# Substitutions in a minibinder against a Rhodothermus transmembrane protein

The target was a transmembrane protein from Rhodothermus.

Target sequence: MKTMKYRLLWCFLLLLPGNATGAESGLIQTIPVERTRIYRTKATFLYHFAQFSLWPDKAFEGAETPLRLCLLGKNPFGEALEQLKGKTVHNRPLEIRHLPAGASAQGCHIVFIGAMPTQMLQAALAQLRHQPVLTIGEGEDFLRQGGIVRLVEEGNRVHFEINVTAARRAGLQLSARLLRLARIYEEKR

Starting binder: MPFTWEDLAFELFAAFMYGIIDIGDFEALMRDYRRAKRSGDMERFRRRLRRVAREKRGVELPDAA

All structures and effects on binding described here were computed, not measured.

1. F13V shortened binder Phe13, which lay in helix 1 against target Phe45, His48, Phe52 and Leu181. The substitution kept predicted affinity about the same, and the starting design remained the parent. Val13 reached only Phe45, but the binder shifted, bringing its Phe16 against target Arg157 and Val158 and its Ile23 against target Ile38. These gains may have offset the lost packing.

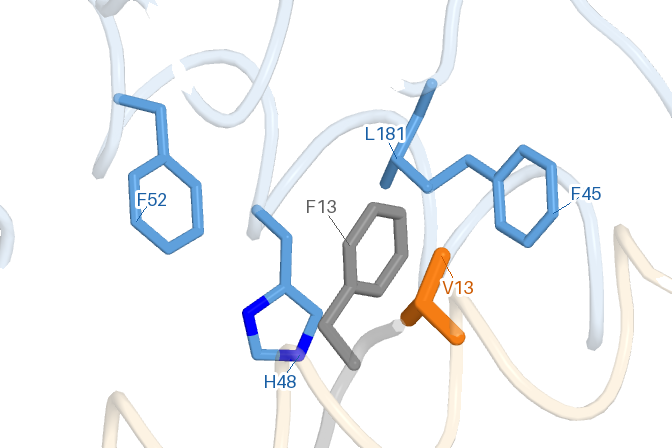
F13V near target Phe45, His48, Phe52 and Leu181, with the old side chain in gray, the new one in orange and target residues in blue. These views use one predicted model apiece and draw its polar contacts as dashes; the description keeps to bonds found in a majority of the models.

2. G19E and K56R changed binder Gly19, a loop residue that grazed target Arg157, and Lys56 in helix 3, which had no lasting target contact. The pair left the design a weaker binder in the prediction and was dropped. The variant could not be placed reliably on the target, so no contacts were available to explain the decline.

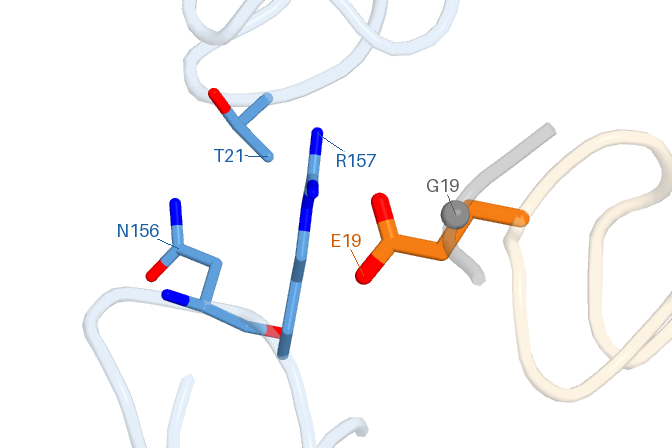
G19E with target Thr21, Asn156 and Arg157.

3. E11R was combined with the same G19E and K56R. Binder Glu11, in helix 1, had rested against target Trp10 and made a backbone hydrogen bond with it. Annotation: probably a better binder, as computed, and the new parent. Arg11 and Arg56 held no stable contacts, while Glu19 lay against target Arg157, a reasonable match of charges. In the shifted pose, binder Phe16 gained packing and a backbone hydrogen bond with Arg157, and binder Leu12 left Trp10. Only E11R separated this variant from the previous one, so releasing Trp10 may have let the binder settle more favorably.

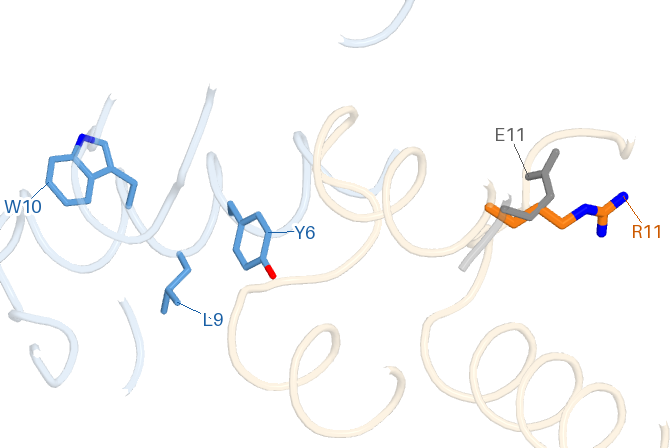
E11R with target Tyr6, Leu9 and Trp10.

4. I21D and G58E put acidic side chains into two binder loops. Ile21 had made a backbone hydrogen bond to target Arg157, whereas Gly58 had no persistent partner. Together they sharply lowered predicted affinity, and the parent was kept. No dependable pose emerged. Trading a hydrophobic side chain for a charge may have disturbed the loop beside Arg157, though losing a flexible glycine could also have mattered.

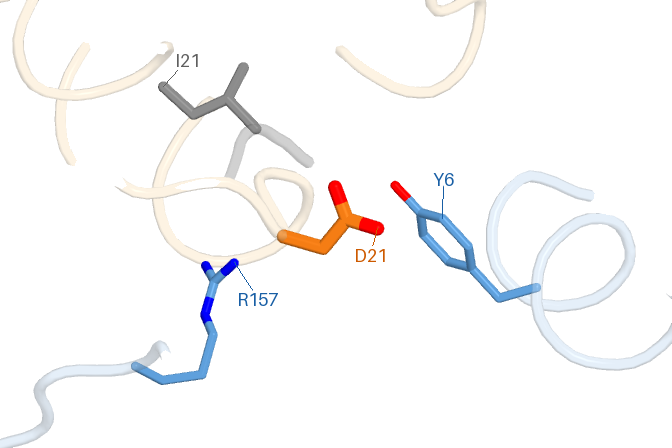
I21D overlaid on the parent's pose, with target Tyr6 and Arg157.

5. F10W and E27H altered binder helices 1 and 2. Phe10 had packed against target Phe52, Arg177 and Leu181, and Glu27 had formed salt bridges with target Arg37 and Arg40. The substitutions left a much weaker predicted binder and were discarded. Its placement was uncertain. The larger indole might have fitted poorly, and a mostly neutral histidine would be a poor substitute in the salt bridges, but the two effects could not be separated.

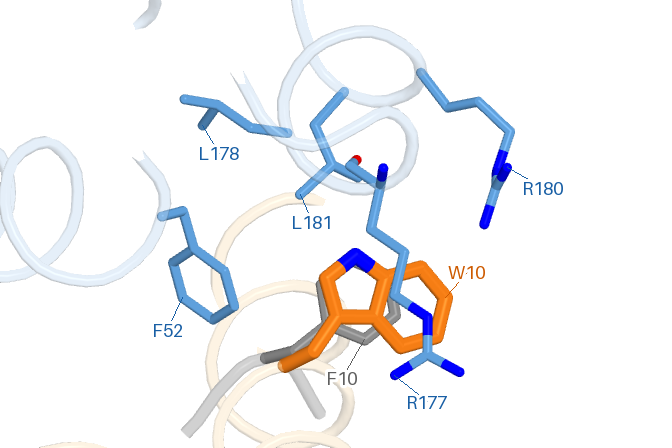
F10W with target Phe52, Arg177, Leu178, Arg180 and Leu181.

6. E6Q and D7E changed neighbors in binder helix 1. Glu6 had brushed target Gln51, Phe52 and Arg177, and Asp7 had formed a salt bridge with Arg177. Annotation: probably a far worse binder by prediction, and not carried forward. The modelling gave no trustworthy arrangement. Since D7E preserved its charge, neutralizing Glu6 near Arg177 was a plausible cause, although neither substitution was tested alone.

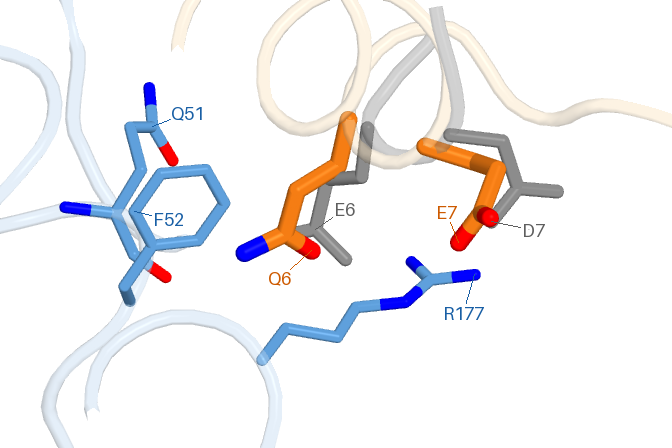
E6Q and D7E overlaid on the parent's pose, with target Gln51, Phe52 and Arg177.

7. F13Y added a hydroxyl to binder Phe13, which in this parent touched target Thr44, Phe45 and His48. This greatly lowered computed affinity, so phenylalanine stayed. The variant had no well-defined binding position. The ring's tip probably faced nonpolar surroundings, where a hydroxyl would need extra room and shed water without finding a hydrogen-bond partner.

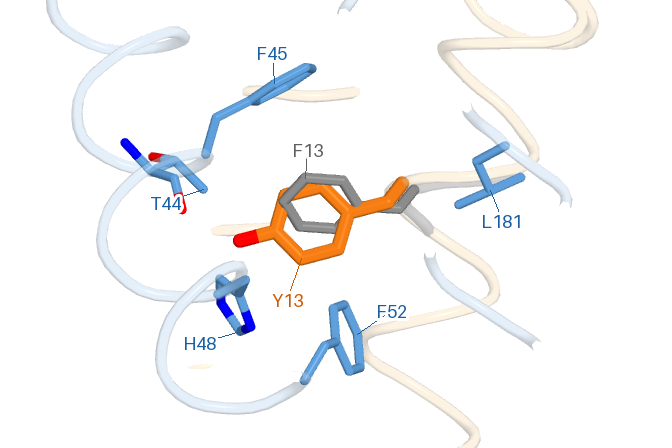
F13Y overlaid on the parent's pose, with target Thr44, Phe45, His48, Phe52 and Leu181.

8. F26Y made the same chemical change in binder helix 2, where Phe26 lay against target Thr41, Thr44 and Phe45. It left the design a stronger predicted binder, and this variant became the parent. Tyr26 kept those contacts and added a hydrogen bond to target His48. The binder also moved, so that its Phe13 left Thr44 and reached target Phe160, Leu178 and Leu181. Here the hydroxyl had a polar partner, and both that bond and the fuller hydrophobic packing of Phe13 probably contributed.

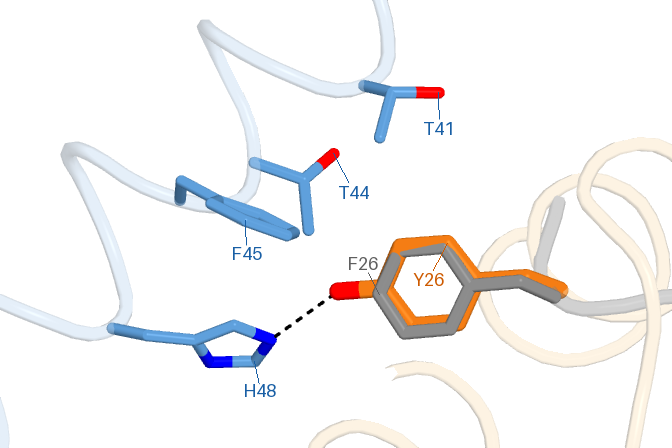
F26Y with target Thr41, Thr44, Phe45 and His48.

9. F13L and E27R removed a ring and reversed a charge. Binder Phe13 had been seated among target Phe45, His48, Phe160, Leu178 and Leu181, while binder Glu27 paired with target Arg37 and Arg40. Annotation: expected to bind far worse, with the parent retained. No credible complex was obtained. Arg27 would likely repel the two target arginines, and leucine may have filled the hydrophobic site less completely.

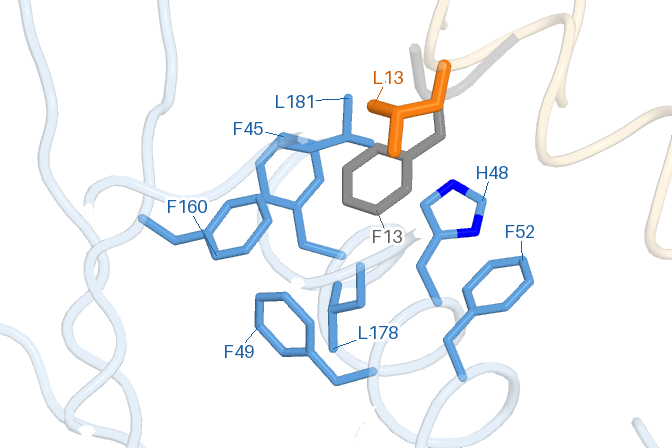
F13L overlaid on the parent's pose, with target residues including Phe45, His48, Phe160 and Leu181.

10. F10L and F13Y changed two rings on one face of binder helix 1. Phe10 had touched target Phe52, Arg177 and Leu181, and Phe13 had occupied the adjoining site around target Phe45 and Phe160. The pair cut predicted affinity steeply and was set aside. New contacts could not be assigned with confidence. F13Y had already been damaging alone in an earlier parent, so it may have sufficed here, leaving the effect of Leu10 unknown.

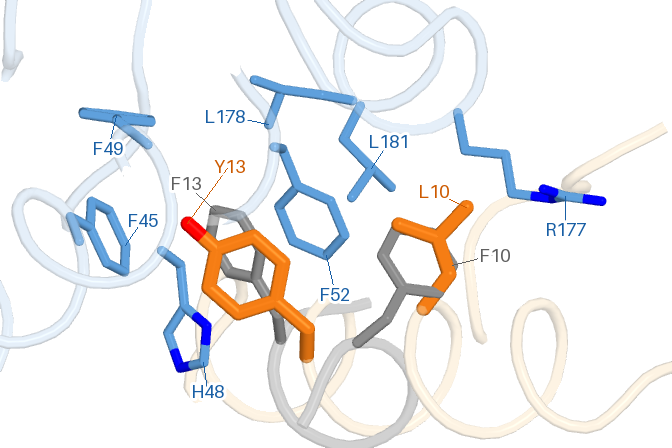
F10L and F13Y with target residues including Phe45, His48, Phe52, Arg177 and Leu181.

11. F13H, M17F and E27D were made together. Binder Phe13 and Met17, a turn apart in helix 1, had both contacted target Phe45, Phe160 and Leu181, and Met17 also touched target His159. Binder Glu27 had bridged target Arg37 and Arg40. The three left a far weaker binder as modelled, and none was kept. The pose was unresolved. Possible causes included a polar histidine in a hydrophobic site, a rigid ring replacing flexible methionine, and an acid with shorter reach.

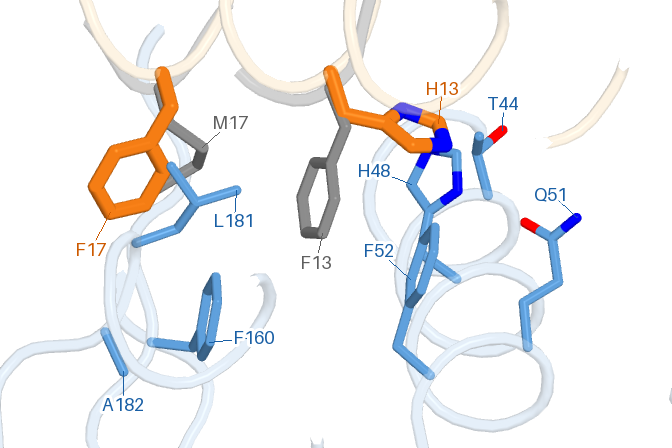
F13H and M17F overlaid on the parent's pose, with target residues including His48, Phe52, Phe160 and Leu181.

12. F13L, M17N and I23D replaced the same two helix 1 residues, along with binder Ile23 in helix 2, which had rested against target Arg37, Ile38, Thr41 and Asn156. Annotation: probably a much worse binder, as computed, so the parent stood. The variant found no reliable seat on the target. Asparagine and aspartate likely removed useful nonpolar surface from two parts of the interface, although no single substitution could be blamed.

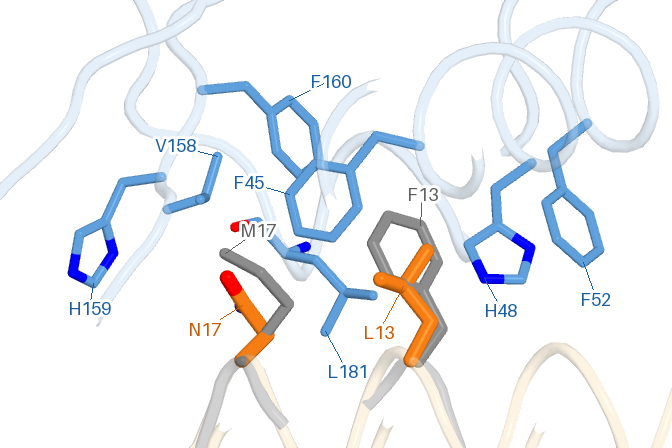
F13L and M17N overlaid on the parent's pose, with target residues including Phe45, His159, Phe160 and Leu181.

13. M30F and R34Y placed two aromatic rings on binder helix 2. Met30 had touched target Thr44 and His48. Arg34 had hydrogen-bonded to target Gln83 while lying against target Lys87, another positive charge. The pair raised predicted affinity and entered the parent. Phe30 kept the methionine's contacts and added target Tyr47 and Lys87, while Tyr34 lay along Lys87 and hydrogen-bonded to the backbone of target Thr88. Binder Tyr26 and Tyr33 gained hydrogen bonds to target Thr44 and Gln51, respectively. Broader packing and relief of charge repulsion could each have helped.

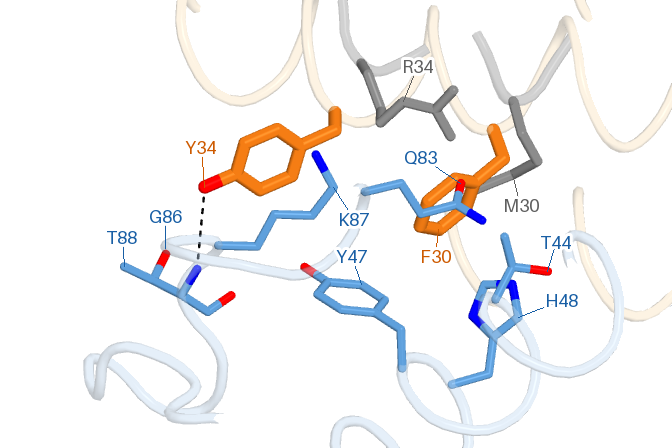
M30F and R34Y with target residues including Thr44, Tyr47, His48, Gln83, Lys87 and Thr88.

14. D7E and Y34W enlarged two binder side chains. Asp7 had paired with target Arg177, and Tyr34 had contacted target Lys87 and the Thr88 backbone. The substitutions left a stronger predicted binder, which became the parent. Glu7 preserved the salt bridge. Trp34 gave up the backbone hydrogen bond but packed against both target Tyr47 and Lys87, while binder Phe30 lost touch with target His48 and Lys87. The broad indole may have covered this patch better, though its contribution was not isolated. The tolerance of Glu7 here also pointed toward E6Q as the liability in variant 6.

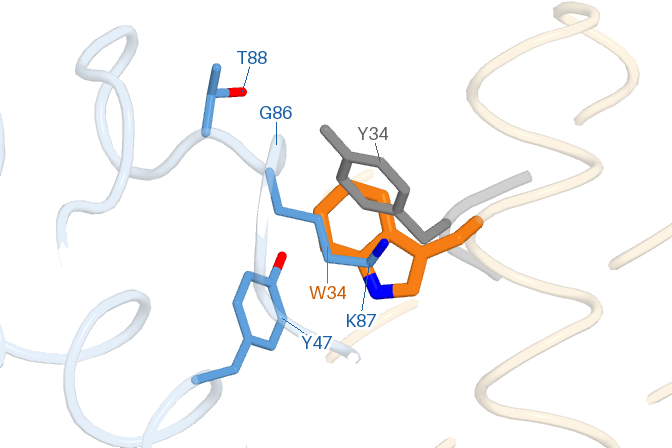
Y34W with target Tyr47, Gly86, Lys87 and Thr88.

15. F13V and E19G trimmed binder Phe13, then against target Phe45, His48, Phe160 and Leu181, and binder Glu19, which lay on target Arg157. Annotation: probably a worse binder by prediction, and not adopted. The binder took a different pose, with Val13 touching target His48 and Phe52 and Gly19 only skimming Arg157. F13V had been roughly neutral in the starting design, so either the ring mattered more in this parent, or losing Glu19 was costly, or both.

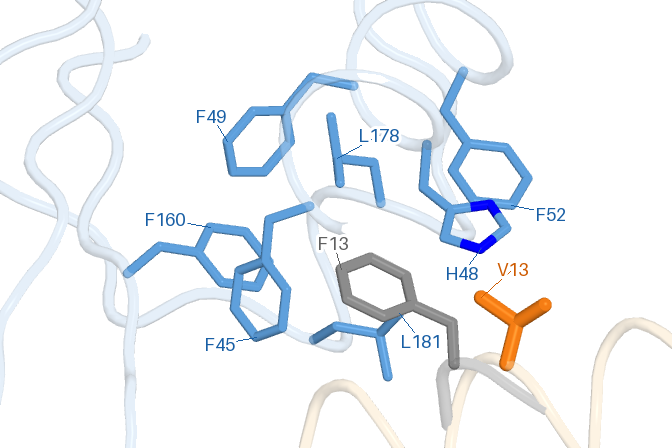
F13V with target residues including Phe45, His48, Phe52, Phe160 and Leu181.

Variant 14 was the best design overall, with a confidently modelled interface and far better predicted binding than the start. It carried D7E, E11R, G19E, F26Y, M30F, R34W and K56R.

Final binder: MPFTWEELAFRLFAAFMYEIIDIGDYEALFRDYWRAKRSGDMERFRRRLRRVARERRGVELPDAA

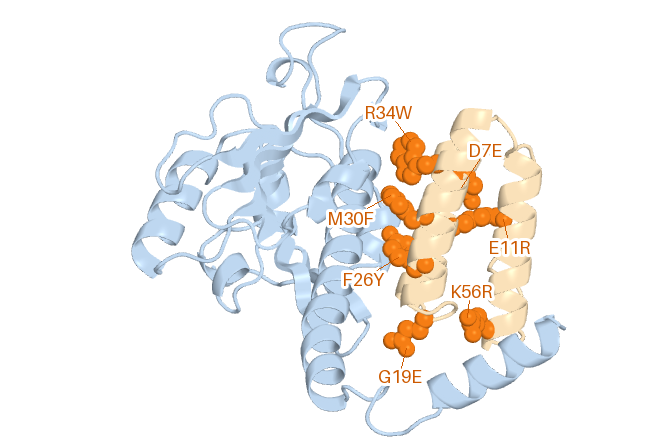
The whole final complex, with the target in pale blue, the binder in pale orange and side chains that differ from the start as orange spheres.

The predictions favored a hydrophobic face on binder helix 1, with Phe10, Phe13, Phe16 and Met17 covering the target surface around Phe45, Phe52, Phe160 and Leu181. On helix 2 they favored nonpolar Ile23, a tyrosine at 26 able to hydrogen-bond to target Thr44 and His48, and aromatic rings at 30 and 34 over the patch formed by target Tyr47 and Lys87. Acidic binder residues suited the target's surrounding arginines: position 7 by Arg177, position 27 by Arg37 and Arg40, and, when accompanied by E11R, position 19 by Arg157. That arginine also made backbone hydrogen bonds with binder Phe16 and Ile21.

The clearest thing to avoid was a hydroxyl on the ring at binder position 13. The predictions also disfavored variants that replaced Phe10, Met17 or Glu27, put aspartate at 21 or 23, or neutralized Glu6, although each of those warnings came from combined substitutions.